Mutational analysis of a nanobody against a pyridoxamine 5'-phosphate oxidase-like protein

The target is a pyridoxamine 5'-phosphate oxidase-like protein from Streptosporangiales, and the binder is a 126-residue nanobody.

Target sequence: MKAEKDDPRSISREQSLALAASVPIGRVVYTDQALPAVIPMNFVLDGDEVVIHIESGSTLAAAIPNAVVAFQVDDFDSDTTTGWTVTITGQARLVDGGEERTRLARLPLRPWVPTKNGRFIRIPARHVAGHRLGPARTDTLDEVVAQGQMP

Starting nanobody: EVQLVESGGGLVQPGGSLRLSCAASGRIRSSTTMAWYRQAPGKGRELVAGILGTTNINYADSVKGRFTISRDNAKNTLYLQMNSLRPEDTAVYYCAATNDPDVDASSTNDDDYDYWGQGTLVTVSS

Structure prediction before any mutation:
């Protein structure tokens, strides 16, 4: 069941990806031996793919290649009570090629902790869901009321 | 509250350059859209350039290739580098920002922006 296009809080795919690209940290959501796991990561968007750099010997590196994962990004300002969330779902792929690895190494990943002996993982944005968080602008509330004939 | 203050306007000859700055007080986060608008005498405000983050950028066709928008999140400052200025670029230039994550860098609807500066005058004349 897909209701995201008709949700007034939904953000378009293109805007969702632009928002995700504006911050440096998100979370990989994956399954590790039948258990849910969530790890925060530095990332960049390369086109519509999430790129992360992970340690080769980590449990994350063992669990996610070829798996369907989610990558979640958000930004919420508690002072203005406004923000957004974006979830990108796709099949994670390990980067094996020398030329591709070289290109990805030039991307402006801003590592949280330096990663030696790392591997690049790409997550194509097969599905993107973006949503507004917190109260709408006054104009937005008035527009929803006018459109829906709400009391 | 966000307050925006523009600077860098002035009188310049055709073909010249100016750099506008917009200092924000309050919190402007990297995930908000900011823009430069301009208003010539007797005309409505029109989009010049918009930016979300530091890399998602849109320009009006009339300024593409001549103007460069940029944003320094550490200084909380938006910039507009204007090169190859023409008399038709004469206007009051406004800095704008919004909290609405639905507003992208290409929005031409000035009602999408919540915060506005008071403007800085740019005059391009011989």
């Amino acid at each position: 069941m897909k209701a995201e296009k008709d949700d007034p809080r939904s953000i378009s795919r293109e805007q969702s990806l632009a928002l995700a690209a504006s911050v440096p940290i998100g979370r990989v959501v994956y399954t590790d031996q039948a258990l849910p796991a969530v790890i925060p990561m530095n990332f960049v968007l390369d086109g519509d793919e999430v790129v992360i750099h992970i340690e080769s010997g980590s449990t994350l590196a063992a669990a996610i290649p070829n798996a369907v994962v989610a990558f979640q990004v958000d930004d919420f300002d508690s002072d203005t009570t406004t923000g957004w969330t974006v979830t990108i779902t796709g099949q994670a792929r390990l980067v094996d090629g020398g030329e591709e690895r070289t290109r990805l190494a030039r991307l402006p990943l801003r590592p949280w902790v330096p990663t030696k002996n790392g591997r690049f993982i790409r997550i194509p944005a097969r599905h993107v869901a973006g949503h507004r968080l917190g109260p709408a602008r006054t104009d937005t509330l008035d527009e929803v009321v006018a459109q829906g004939q709400m009391p | 509250e966000v307050q925006l203050v523009e600077s860098g306007g002035g009188l310049v000859q055709p073909g010249g350059s100016l750099r506008l700055s917009c200092a924000a007080s309050g919190r402007i986060r990297s995930s908000t859209t900011m823009a430069w608008y301009r208003q010539a005498p007797g005309k409505g405000r029109e989009l010049v350039a918009g930016i979300l983050g530091t890399t998602n950028i849109n320009y009006a066709d009339s300024v593409k290739g001549r103007f460069t928008i940029s944003r320094d999140n550490a200084k909380n400052t938006l910039y507009l580098q204007m090169n190859s200025l023409r008399p038709e670029d004469t206007a009051v230039y406004y800095c704008a920002a919004t909290n609405d994550p639905d507003v992208d860098a290409s929005s031409t609807n000035d009602d999408d922006y919540d915060y506005w500066g008071q403007g800085t005058l740019v005059t391009v004349s011989s």

Residues are numbered sequentially along each chain, not by an antibody scheme. The target site includes a helix bearing Q15, A18, L19 and S22, nonpolar I11 and W84, an acidic stretch containing D75, D77 and D79, and the basic residues R132 and R137. The nanobody's first binding loop, CDR1, faces the acidic stretch, CDR2 meets the helix, and CDR3 reaches the nonpolar residues and both arginines. All structures and outcomes here come from computing and comparing models, not from measurement.

The starting design serves as the current lead for the first mutant, D104P, which replaces a CDR3 aspartate that only grazes target Q15. Compared with the lead, this mutant is predicted to bind tighter. The proline also just grazes Q15, so contacts do not explain the gain. Its ring restricts the backbone and may steady the loop. D104P is carried forward.

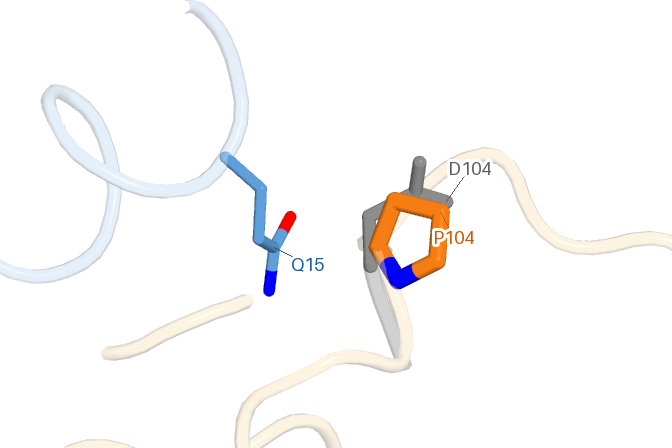
D104P beside target Q15, with the old side chain in gray, the new one in orange and target residues in blue. Each close-up shows one of several predicted models, with close polar atoms joined by dashes; the text goes by what most predictions agree on, which may be fewer bonds.

In CDR2, L52Q replaces a leucine that rests against target A18 and L19. Under this mutation the modelled interface becomes far weaker, and the lead is unchanged. The mutant cannot be placed reliably on the target. A polar amide probably makes a poor substitute for leucine against this nonpolar face of the helix.

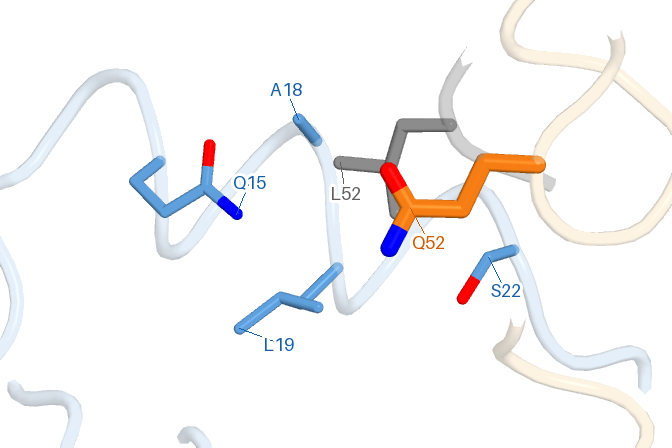
L52Q with target Q15, A18, L19 and S22.

P104M exchanges the new CDR3 proline, in slight contact with target Q15, for methionine. The prediction amounts to a neutral change, so proline stays. Methionine lies against target E14 and Q15, and this added packing may offset the loss of proline's rigidity.

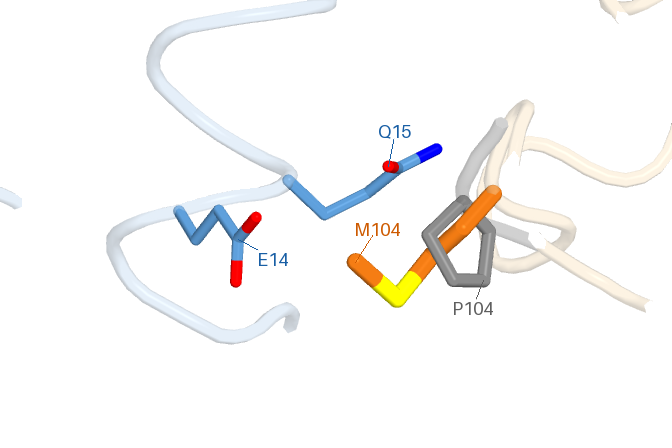
P104M with target E14 and Q15.

T108D puts a negative charge at a CDR3 position that has no lasting contact with the target. The mutation is classed as neutral for predicted affinity and is not kept. The aspartate finds no steady partner either, which probably explains the result, although binder N56 loses its packing against target A18.

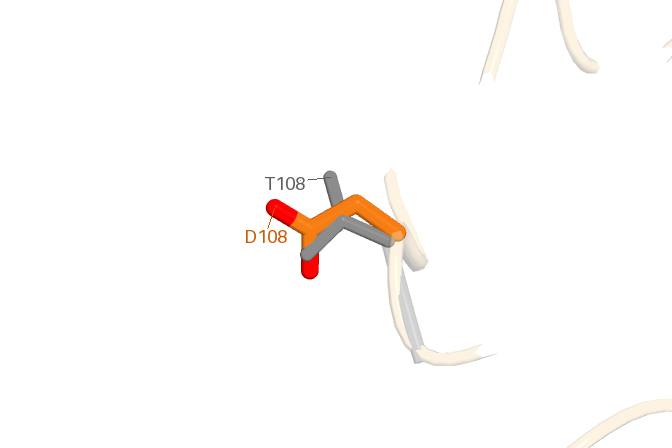
T108D, with no target residue near enough to draw.

S31G removes a CDR1 side chain that both hydrogen-bonds to and nestles against target D75 and W84. Relative to the current lead, the mutant is expected to bind far more weakly, and serine is retained. No dependable bound arrangement emerges. Glycine lacks the hydroxyl group and loosens the backbone, and either could account for the loss.

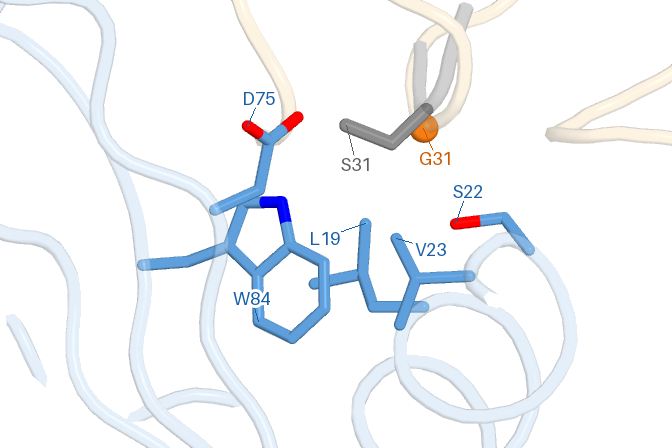
S31G with target L19, S22, V23, D75 and W84.

D111Y alters a CDR3 residue whose backbone forms a hydrogen bond with target R137. With tyrosine here, the computed interface is neither stronger nor weaker, and the lead stands. The hydrogen bond gives way to a glancing contact with R137, suggesting that this particular bond is dispensable.

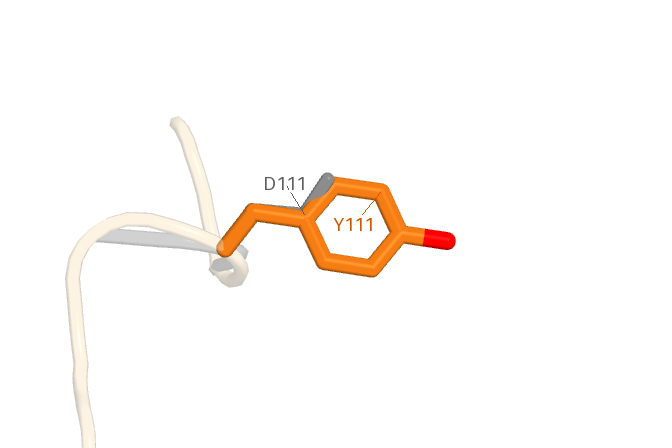
D111Y, with no target residue close enough to show.

S30R changes a CDR1 serine that bonds to the backbone of target S22 in the starting design but has no steady contact in the current lead. The predicted result is an improvement. Arginine only brushes S22, and binder R29 loses its packing against target D77, so the contacts offer no clear explanation. Extra positive charge on the loop facing the acidic stretch may help at a distance. The current lead becomes S30R/D104P.

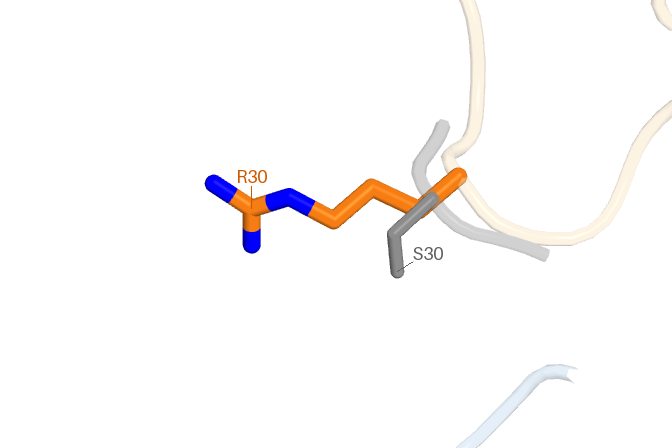
S30R, with no target residue within drawing range.

D102Y places a large aromatic side chain in CDR3, where the lead's aspartate lightly touches target S10, I11, Q15 and R132. This mutation is predicted to reduce affinity greatly and is set aside. The tyrosine presses against target I11, G83 and R132 and hydrogen-bonds to the G83 backbone, but the nanobody shifts. Binder S31 gains a hydrogen bond to target S22 while losing its hold on D75, and binder R27 loses its salt bridge to target D79. The new local contacts apparently cost more in CDR1 than they return.

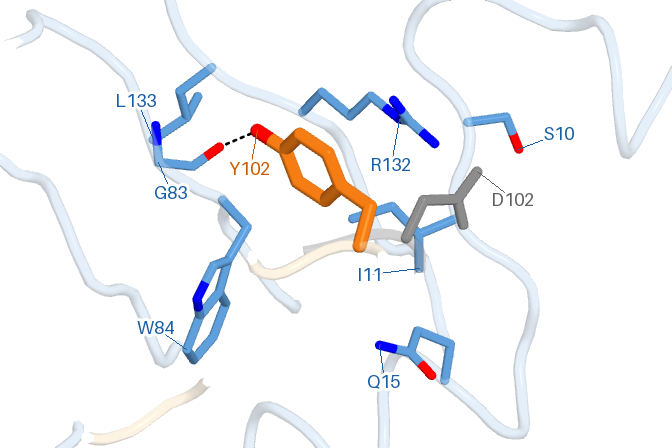
D102Y with target S10, I11, Q15, G83, W84, R132 and L133.

R27Y replaces a CDR1 arginine that forms salt bridges with target D77 and D79 and lies against the latter. Mutant and lead are predicted to bind about equally well, so arginine remains. The tyrosine rests on D77, and its packing may compensate for the lost charge pairs.

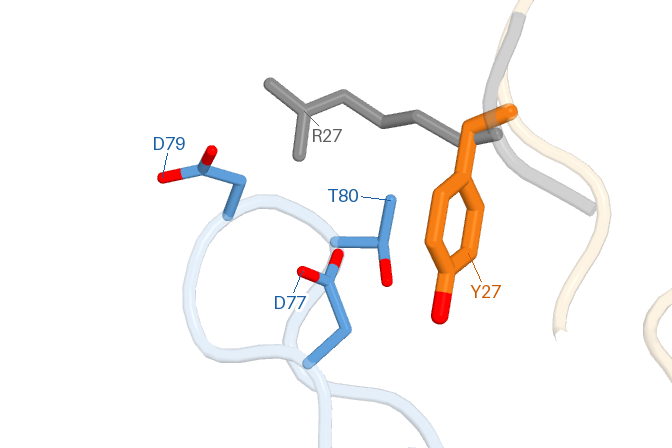
R27Y with target D77, D79 and T80.

R27F substitutes phenylalanine for the same arginine, the partner of target D77 and D79. The modelled interface is again about as strong as before, and the lead is unchanged. The ring contacts target D77 and T80. Together, these two mutants suggest that aromatic packing can stand in for salt bridges here, with or without a hydroxyl group.

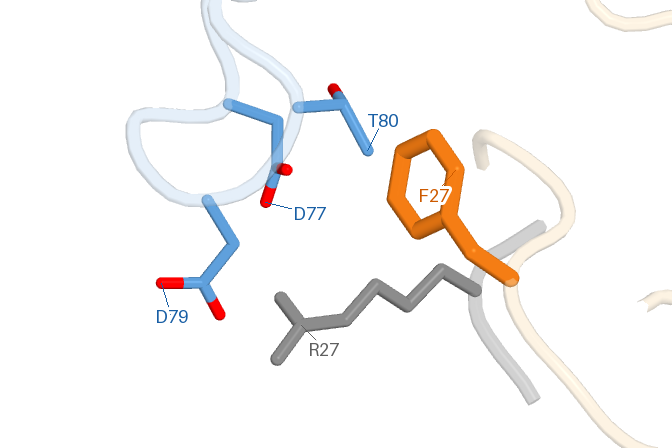
R27F with target D77, D79 and T80.

S31T adds a methyl group to the CDR1 serine that bonds to and sits against target D75 and W84. On balance the computed change is neutral, and it is not adopted. Threonine keeps both packing contacts and the hydrogen bond to D75 but loses the one to W84. Nearby, binder R27 gains contact with target T80, while binder R29 trades hydrogen bonds to target T82 for packing and a salt bridge with D77. A small side chain bearing a hydroxyl seems sufficient at position 31.

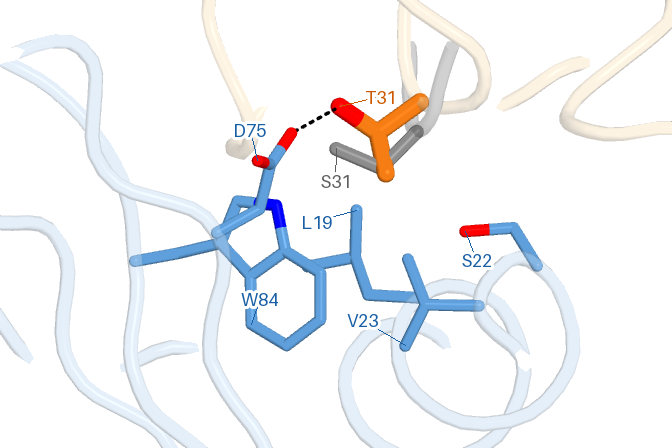
S31T with target L19, S22, V23, D75 and W84.

P101V replaces a CDR3 proline seated among target I11, L19, W84 and R132, its backbone hydrogen-bonded to Q15. The prediction marks this mutation as affinity-reducing, and proline is kept. Valine preserves these contacts except the one with I11, and binder D102 gains packing against target R132. Proline's ring probably fits the surface better, and it may also hold the loop in shape.

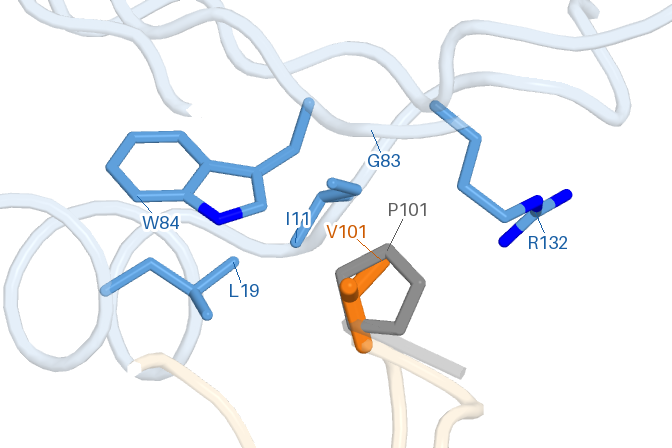
P101V with target I11, L19, G83, W84 and R132.

D102G removes the CDR3 side chain that skims target S10, I11, Q15 and R132. Against the current lead, predicted binding is about the same, so aspartate stays. Glycine remains in faint contact with I11, Q15 and R132, while binder R29 loses a hydrogen bond to target T82 and binder S31 loses packing against target D75. Since the charge can be spared, the trouble with D102Y probably lies in the bulk of tyrosine.

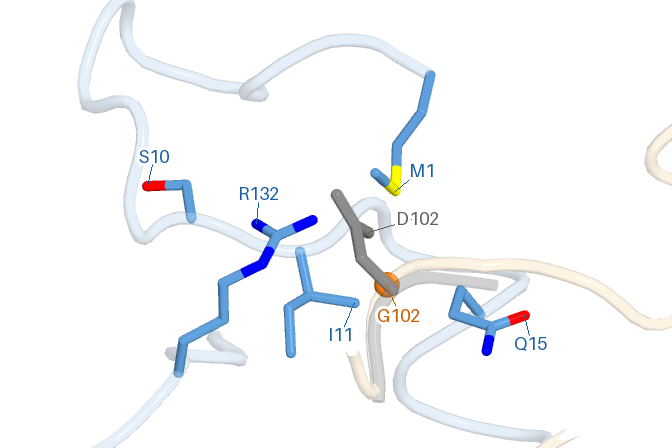
D102G with target M1, S10, I11, Q15 and R132.

Y113W enlarges an aromatic CDR3 residue that makes no persistent contact with the target. With this mutation, the interface is predicted to become stronger. Tryptophan makes no steady contact either, although binder R27 gains packing against target T80 and binder R29 loses its hydrogen bonds to target T82. These changes do not clearly explain the gain, which may arise indirectly through loop conformation. Y113W joins the current lead.

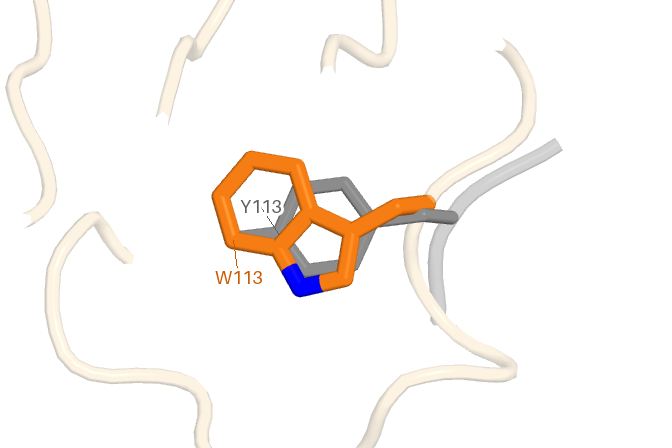
Y113W, with no target residue near enough to appear.

S31E introduces a longer, acidic side chain where the CDR1 serine hydrogen-bonds to target D75 and W84 and leans on the tryptophan. The predicted outcome is a large setback, and the lead keeps its serine. Modelling yields no trustworthy placement for this mutant. Glutamate is probably too large for the space and repelled by D75.

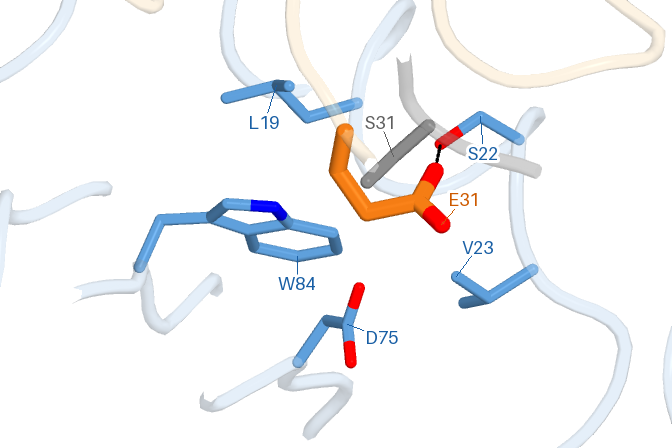
S31E with target L19, S22, V23, D75 and W84.

The best design of the series is S30R/D104P/Y113W. Its predicted binding is far better than that of the starting nanobody, and its interface is modelled with moderate confidence.

Final nanobody: EVQLVESGGGLVQPGGSLRLSCAASGRIRRSTTMAWYRQAPGKGRELVAGILGTTNINYADSVKGRFTISRDNAKNTLYLQMNSLRPEDTAVYYCAATNDPDVPASSTNDDDWDYWGQGTLVTVSS

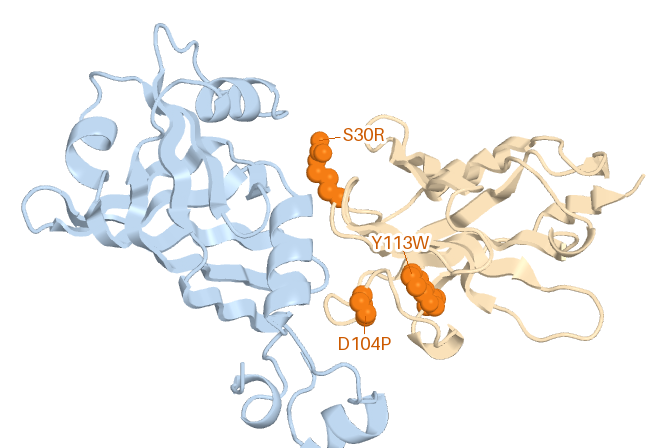
The final complex, with the target in pale blue, the nanobody in pale orange and the side chains of S30R, D104P and Y113W as orange spheres.

For this target, the predictions favor an interface built on binder positions 31, 52 and 101. Position 31 calls for a small hydroxyl-bearing residue, serine or threonine, against target D75 and W84. Position 52 favors nonpolar leucine against target A18 and L19, and position 101 favors proline among target I11, L19, W84 and R132. Around this core, binder R27 and R29 pair with the acidic stretch, and binder D100 and D102 pair with target R137 and R132, respectively. Not all these charges are needed, since position 27 accepts an aromatic ring and position 102 accepts glycine.

The predictions also favor arginine at binder position 30, proline or methionine at 104 and tryptophan at 113, although the retained residues there make little direct contact with the target. They argue against glycine or glutamate at 31, polar glutamine at 52, valine at 101, and a bulky ring at 102 that gains contacts of its own while disturbing those of CDR1.